Student: A tyrosine stands out among the aliphatic and charged side chains at this site on Csm2, a bacterial CRISPR system Cms protein.

The target sequence is: MIKEEMQAMQTNYHDEKGNIRKELLNQEAEKQANGLIVKRYDRRRQQEVVDDKKSVSSTQLRRFYNEFKGLEKRIRAKDFESVLPLIKMVRSRAFYASNGNKIPRSFKDFLVKNVEAINKKKDFDAFLLHFEAVVGFCYGMGLKK

The starting minibinder, 63 residues long, is: MSPEAEEMYREFVALFRPLVAGDPEEEVEGFIEILVSDAAKLPATSSLETQERLREILREELL

Computed backbone of the complex, before any changes:
């Protein structure tokens, strides 16, 4: 029961009142960022640092975010249904990029899960806010710009 | 597919060029077929005519 409710919460961006769930912008975004950023101990600095080889890069984050923002602009120029196929193509792009070792599996999983949940314009709008929050937490965890 | 839709698709899929650069043609062809197949599940791109046109655009931009 609790597990099923949490799973439904992960695939549903809105609460019963139709508002974006606050958890998407804080606890869930932070949890997701923890999955994207890998730390290692740096003996020279005697502290944890971001493992750039295993973590998502800022370039990868910016590229996908900017692509989604471009799609948001196209939705305003036309309509959501016309653009939805392009949003869904990002799922296949993420699989292809991960299989070619161009993005970490953790980032592919993040993209695929969210793109699969986007079926209405309000889902896409909520996803953009969630993605932005995740990016912010990644930088807060030490990811260099 | 309308000329406006074709332009939108072409501009967006062109963003995938760096991703496929240097990859074997057969792998890129497989990627193209997956993209067309997934799009076919949606009303805007479900007709066979639209699927064929989308395939052509993808081939032009990625191959």
């Amino acid at each position: 029961m609790i597990k099923e409710e949490m799973q439904a919460m992960q695939t549903n961006y809105h609460d019963e009142k139709g508002n974006i769930r606050k958890e998407l912008l804080n606890q869930e975004a932070e949890k997701q960022a923890n999955g994207l950023i890998v730390k290692r101990y740096d003996r020279r600095r005697q502290q944890e640092v971001v493992d750039d080889k295993k973590s998502v890069s800022s370039t990868q984050l910016r590229r996908f975010y900017n692509e989604f923002k471009g799609l948001e602009k196209r939705i305003r120029a036309k309509d959501f249904e016309s653009v939805l196929p392009l949003i869904k193509m990002v799922r296949s792009r993420a699989f292809y990029a991960s299989n070619g070792n161009k993005i970490p599996r953790s980032f592919k999983d993040f993209l695929v899960k969210n793109v699969e949940a986007i079926n209405k314009k309000k889902d896409f709008d909520a996803f953009l806010l969630h993605f932005e929050a995740v990016v912010g937490f990644c930088y807060g965890m030490g990811l260099k710009k | 597919m309308s000329p406006e839709a074709e332009e939108m698709y072409r501009e967006f899929v062109a963003l995938f060029r760096p991703l496929v650069a240097g990859d074997p043609e057969e792998e890129v062809e497989g990627f193209i077929e997956i993209l067309v197949s997934d799009a076919a599940k949606l009303p805007a791109t479900s007709s066979l005519e639209t699927q064929e046109r989308l395939r052509e655009i993808l081939r032009e931009e990625l191959l």

Tutor: That is target Tyr96, on a mostly helical surface. Target residues in this discussion run from Arg63 upward, and lower numbers belong to the binder. Every structure and outcome here is a computed prediction, with no laboratory measurement behind it.

Student: In the binder's first helix, Glu11 forms a salt bridge with target Arg74, and Phe16 rests on Met89 and Arg93. Is binding predicted to be better with Glu11→Trp + Phe16→Asp?

Tutor: No, it is predicted to be worse. Trp11 lies against Gly70, Leu71 and Arg74. Asp16 forms salt bridges with Arg63 and Arg93 but sits near the negative Glu67, and binder Leu54 loses Met89. Lost nonpolar packing may outweigh the new pairings, though neither substitution can be blamed alone.

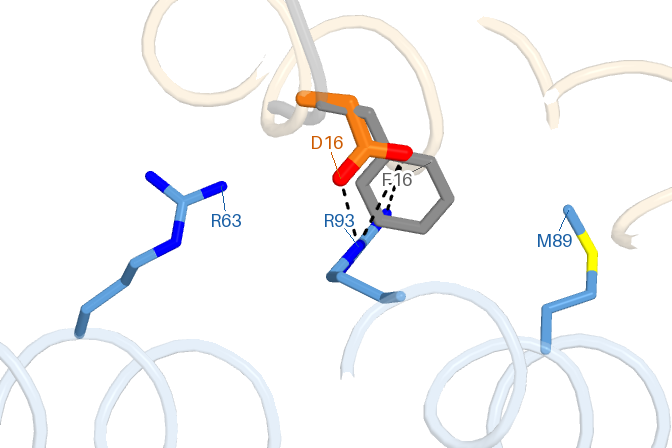
Phe16→Asp, with the old side chain gray, the new one orange, and target Arg63, Met89 and Arg93 blue. The close-ups each come from a single predicted structure, whose polar contacts are dashed; the text counts only contacts that most of the models share.

Student: Further along that helix, Leu19 touches target Tyr96, Ala97 and Lys102. What does Leu19→Lys do to predicted affinity?

Tutor: It lowers it sharply. Lys19 sits near Arg63 and Arg93, and binder Leu15 loses Glu67. Trading a nonpolar contact for repulsion between positive charges is the likely cost.

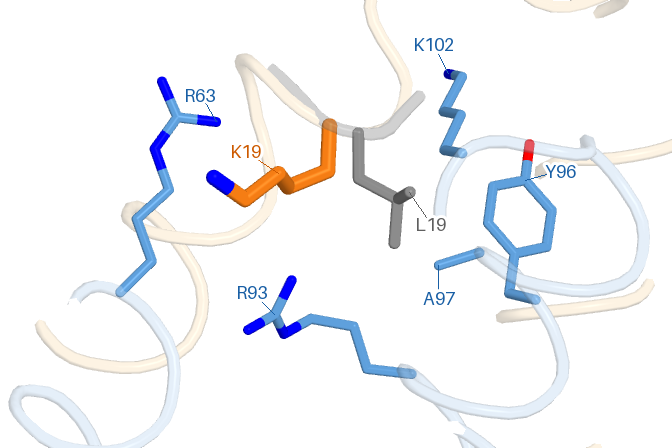
Leu19→Lys with target Arg63, Arg93, Tyr96, Ala97 and Lys102.

Student: Phe31, in the second helix, lies against target Ser92, Arg93 and Tyr96. By your best estimate, does Phe31→Ala strengthen, weaken or preserve binding?

Tutor: It weakens it greatly, by this estimate. The binder can no longer be placed reliably, so new contacts are unknown. A methyl group presumably cannot cover the surface that the ring does.

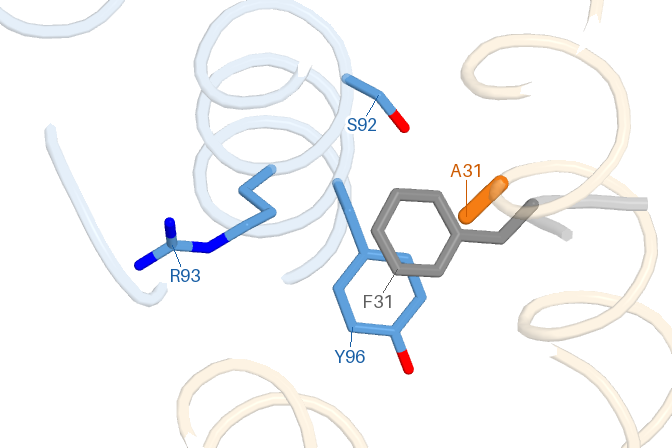
Phe31→Ala with target Ser92, Arg93 and Tyr96.

Student: Val13, in the first helix, only grazes target Met89. Estimate whether Val13→Arg improves, impairs or maintains binding.

Tutor: It likely impairs it severely, and the prediction settles on no trustworthy arrangement. A long, charged side chain may not fit beside the methionine, but valine's faint contact does not explain so large a loss.

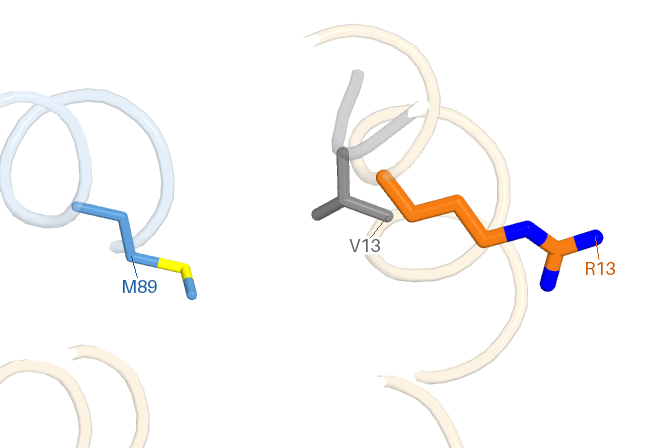
Val13→Arg with target Met89.

Student: In the second helix, Val28 just brushes target Tyr96, as Ile34 does Ser92. Would Val28→Met + Ile34→Val make the binder better?

Tutor: Probably not; it looks worse. Both replacements remain at the fringe of the same target residues, so the contacts reveal neither the cause nor the substitution responsible.

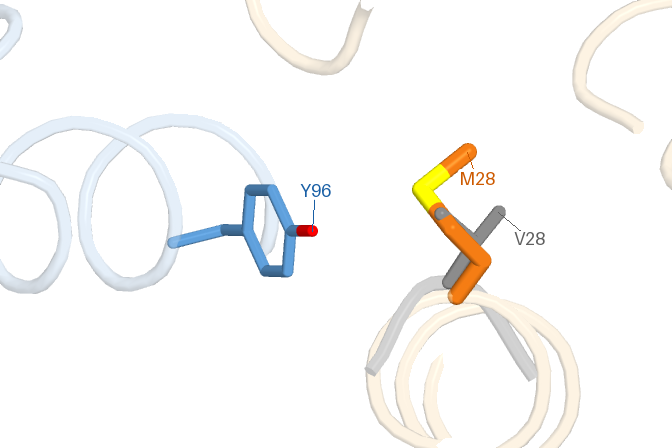
Val28→Met with target Tyr96.

Student: Leu15, in the first helix, leans on target Glu67. Does the modelled binder bind better with Leu15→Tyr?

Tutor: No, the prediction is far worse. Tyr15 hydrogen-bonds to Glu67 and reaches Leu86, but the binder shifts. Despite some new contacts elsewhere, binder Met8 loses Arg74 and Leu86, and Tyr9 also loses Leu86. The larger ring may pry the start of the helix away.

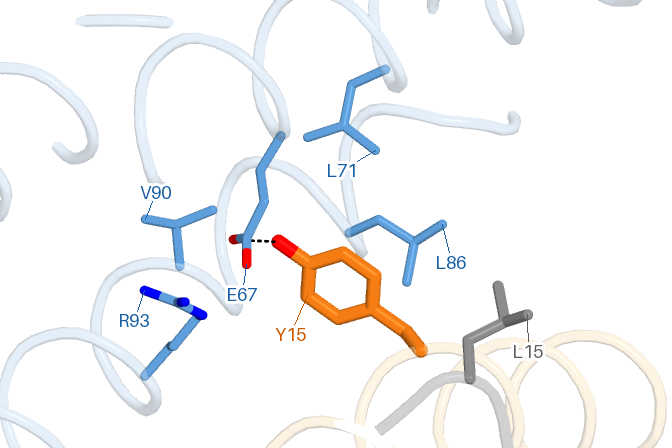
Leu15→Tyr, with the old binder laid onto the new pose, beside target Glu67, Leu71, Leu86, Val90 and Arg93.

Student: Glu27, in the second helix, hardly reaches target Tyr96. What does Glu27→Lys do to computed affinity?

Tutor: It raises it, and this design becomes the baseline. Lys27 lies against Tyr96, and its chain of methylene groups probably suits the aromatic ring better than the shorter glutamate does.

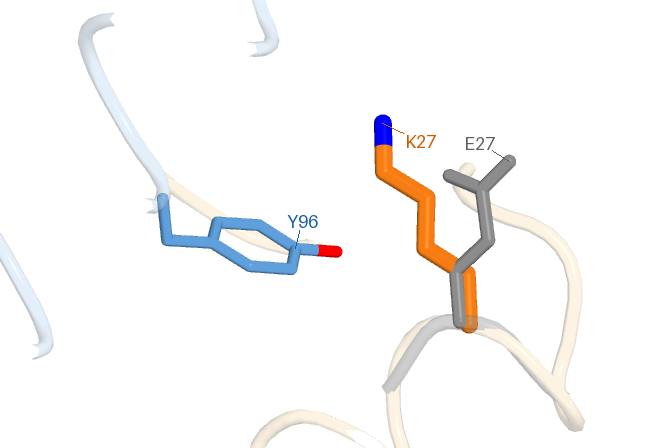
Glu27→Lys with target Tyr96.

Student: With Lys27 kept, Val28 still skims target Tyr96, while Leu42, in a binder loop, touches Leu84, Pro85 and Lys88. What is your best estimate of binding with Val28→Ile + Leu42→Glu?

Tutor: It is preserved, by this estimate, so the baseline stays. Ile28 remains peripheral, and Glu42 keeps leucine's partners. Binder Val13 and Ile34 gain contacts while Phe16 and Leu19 lose some, which may balance out.

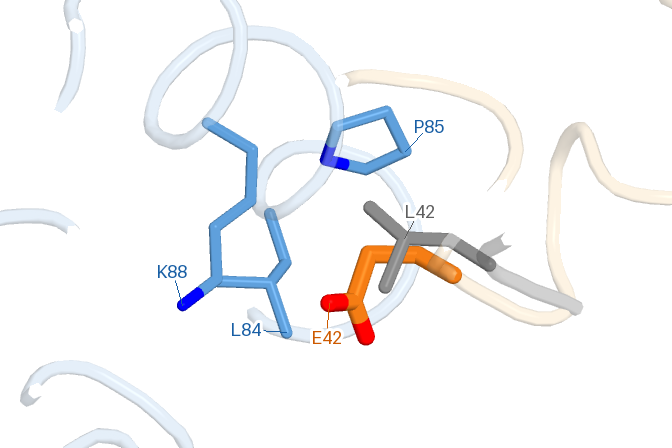
Leu42→Glu, from the paired substitutions, with target Leu84, Pro85 and Lys88.

Student: Starting again from Leu42 on that same patch, estimate whether Leu42→Glu alone improves, impairs or maintains binding.

Tutor: It likely maintains it, which suggests Ile28 matters little too. Glu42 again meets Leu84, Pro85 and Lys88, perhaps packing through its methylenes while the nearby lysine makes its charge tolerable. Neither substitution is kept.

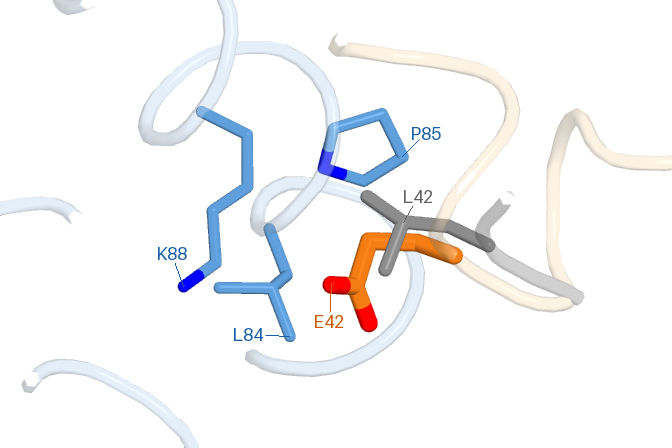
Leu42→Glu alone, with target Leu84, Pro85 and Lys88.

Student: Back to Leu19, against target Tyr96, Ala97 and Lys102. Would Leu19→Asp make the binder better?

Tutor: Probably not; it looks far worse. Asp19 finds no lasting partner, the binder shifts, and its Ala44 and Leu54 lose Pro85 and Met89, respectively. Since both charges fare badly here, nonpolar packing seems to be what this position needs.

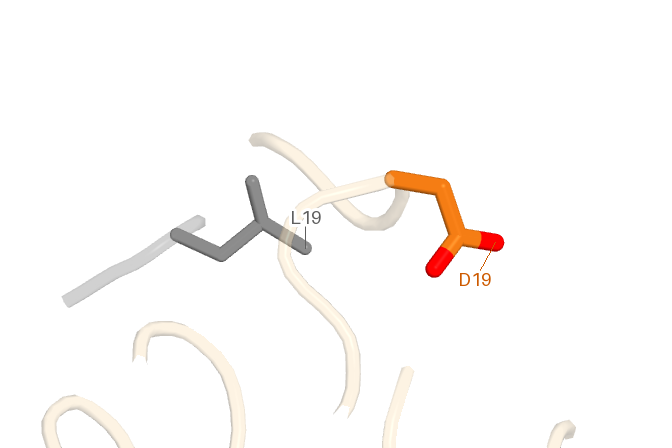
Leu19→Asp, with the old binder laid onto the new pose and no target residue close enough to draw.

Student: Leu54, in the third helix, rests on target Met89. Is binding expected to be better with Leu54→Phe?

Tutor: No, it is expected to be worse. Phe54 still touches Met89, and binder Met8 and Tyr9 even gain contacts with Ser82. These contacts do not account for the loss, though a rigid ring may fit less comfortably.

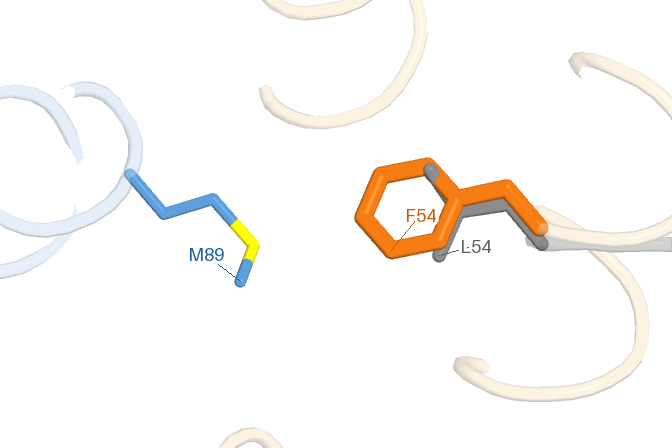
Leu54→Phe with target Met89.

Student: Met8, in the first helix, nestles against target Arg74, Val83 and Leu86. What does Met8→Glu do to predicted affinity?

Tutor: It lowers it greatly. Glu8 gains a salt bridge with Lys78 and a backbone hydrogen bond to Arg74, but leaves Val83 and Leu86. The polar links apparently cannot replace that hydrophobic cover.

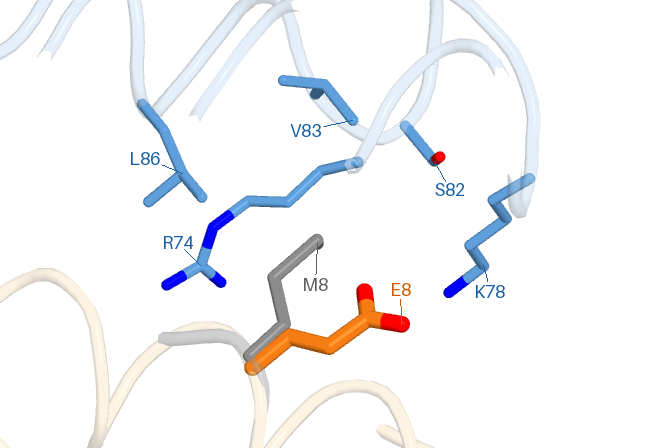
Met8→Glu with target Arg74, Lys78, Ser82, Val83 and Leu86.

Student: Loop residue Leu42 still sits on target Leu84, Pro85 and Lys88. Could you estimate whether Leu42→Val strengthens, weakens or preserves binding?

Tutor: It strengthens it, by this estimate, and Val42 joins Lys27 in the baseline. Valine keeps Leu84 and Pro85. Binder Ile34 gains packing and a backbone hydrogen bond with Ser92, and Asp38 settles against Arg91, though Phe16 loses Met89 and Ala44 loses Pro85. A smaller residue may seat the second helix better, but Glu42 brings the same Ile34 contacts without benefit, so the explanation is incomplete.

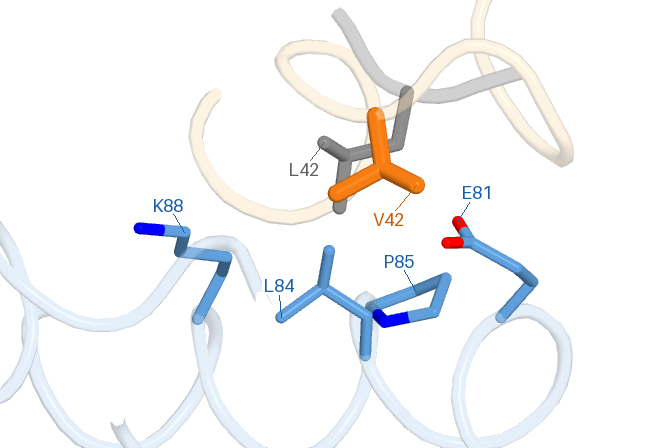
Leu42→Val with target Glu81, Leu84, Pro85 and Lys88.

Student: Ser2, in the binder's opening loop, scarcely meets target Lys78. Estimate whether Ser2→Asn improves, impairs or maintains binding.

Tutor: It likely maintains it, so serine stays. Asn2 is just as marginal, probably too far out for a swap between small polar residues to matter.

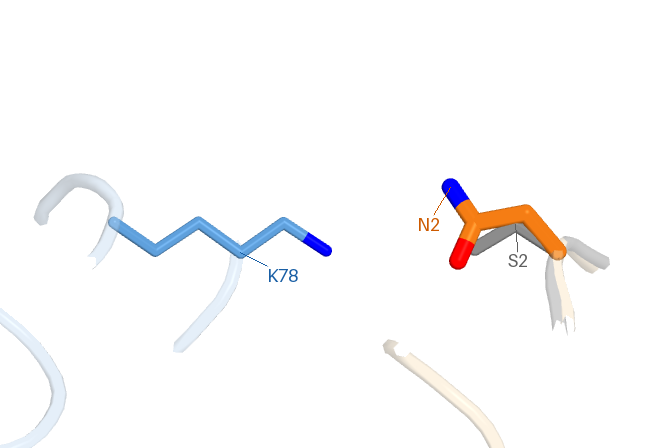
Ser2→Asn with target Lys78.

Student: Lys41, at the end of the second helix, sits near the likewise positive target Arg91. Would Lys41→Gln make the binder better?

Tutor: Probably not; it looks unchanged, and lysine stays. Gln41 removes the like charge but makes no consistent contact. The repulsion may be mild, perhaps screened by water.

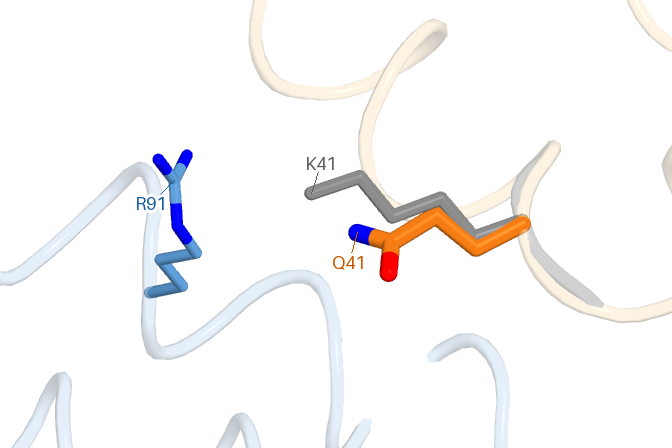
Lys41→Gln with target Arg91.

Student: Ile34 now touches target Ser92 and hydrogen-bonds to it through the backbone, while loop residue Thr45 rests on Pro85. Is predicted binding better with Ile34→Ser + Thr45→Ala?

Tutor: Yes, it is predicted to be better, and both enter the baseline. Ser34 keeps the backbone bond and adds a side-chain hydrogen bond to Ser92, while Ala45 stays on Pro85. Binder Val13 gains Met89, Val42 gains Lys88, and the Leu35 backbone bonds to Ser92. Smaller side chains may allow a closer fit, but this trial cannot separate their contributions.

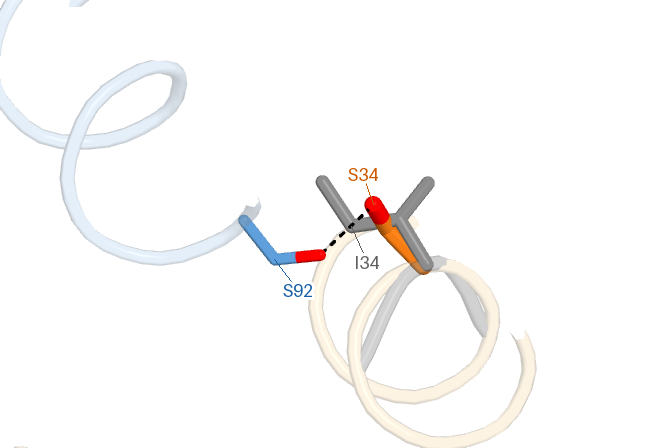
Ile34→Ser with target Ser92.

Student: Lys27, in the second helix, lies against target Tyr96. What does Lys27→Met do to modelled affinity?

Tutor: Nothing meaningful; predicted affinity holds steady, and lysine stays. Met27 only skims Tyr96, so packing there may not be the main reason lysine beats glutamate. Removing the negative charge could matter more.

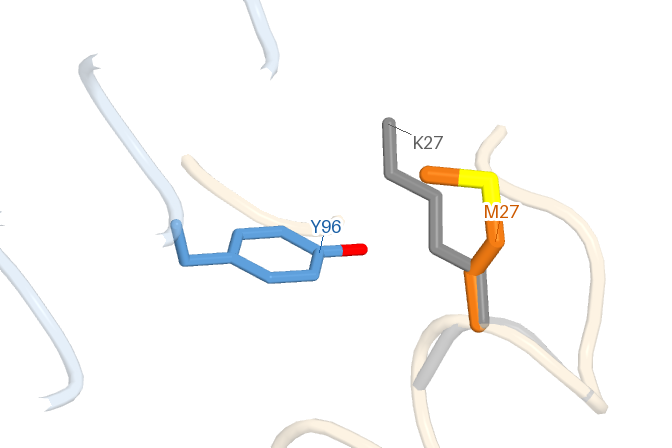
Lys27→Met with target Tyr96.

Student: Which design ranks best overall?

Tutor: The one carrying Glu27→Lys + Ile34→Ser + Leu42→Val + Thr45→Ala. It is predicted to bind far better than the start, with a confidently modelled interface.

Its sequence is: MSPEAEEMYREFVALFRPLVAGDPEEKVEGFIESLVSDAAKVPAASSLETQERLREILREELL

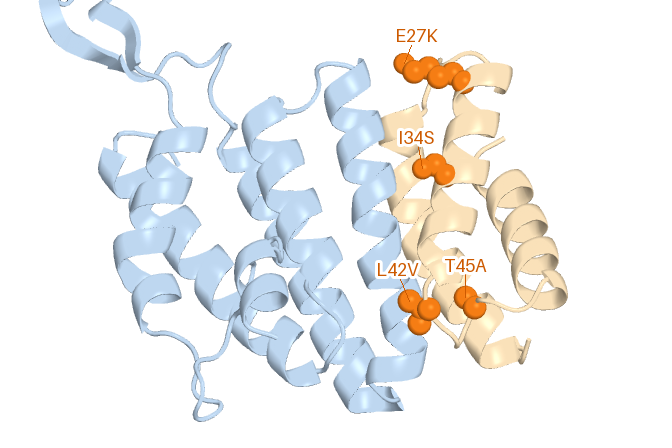
The final complex, with the target pale blue, the binder pale orange, and side chains that differ from the start as orange spheres.

Student: What does this target want from a binder?

Tutor: The predictions favor substantial nonpolar side chains at the main contacts: binder Met8 against target Arg74 and Leu86, Leu19 against Tyr96 and Ala97, and Phe31 across Ser92, Arg93 and Tyr96. They prefer leucine to the aromatic residues tried at binder positions 15 and 54. Binder Glu11 and Asp38 form salt bridges with Arg74 and Arg91, though neither is tested alone.

Around those contacts, they favor lysine or methionine over glutamate at position 27, a compact valine at 42, and small residues at 34 and 45 taken together, with Ser34 hydrogen-bonding to target Ser92. Positions 2 and 41 tolerate the polar swaps tried.

They disfavor either charge at position 19, glutamate at 8, arginine at 13, and cutting Phe31 down to alanine. Although the site is rich in arginine and lysine, the variants that give up hydrophobic packing for a new salt bridge are predicted to bind worse.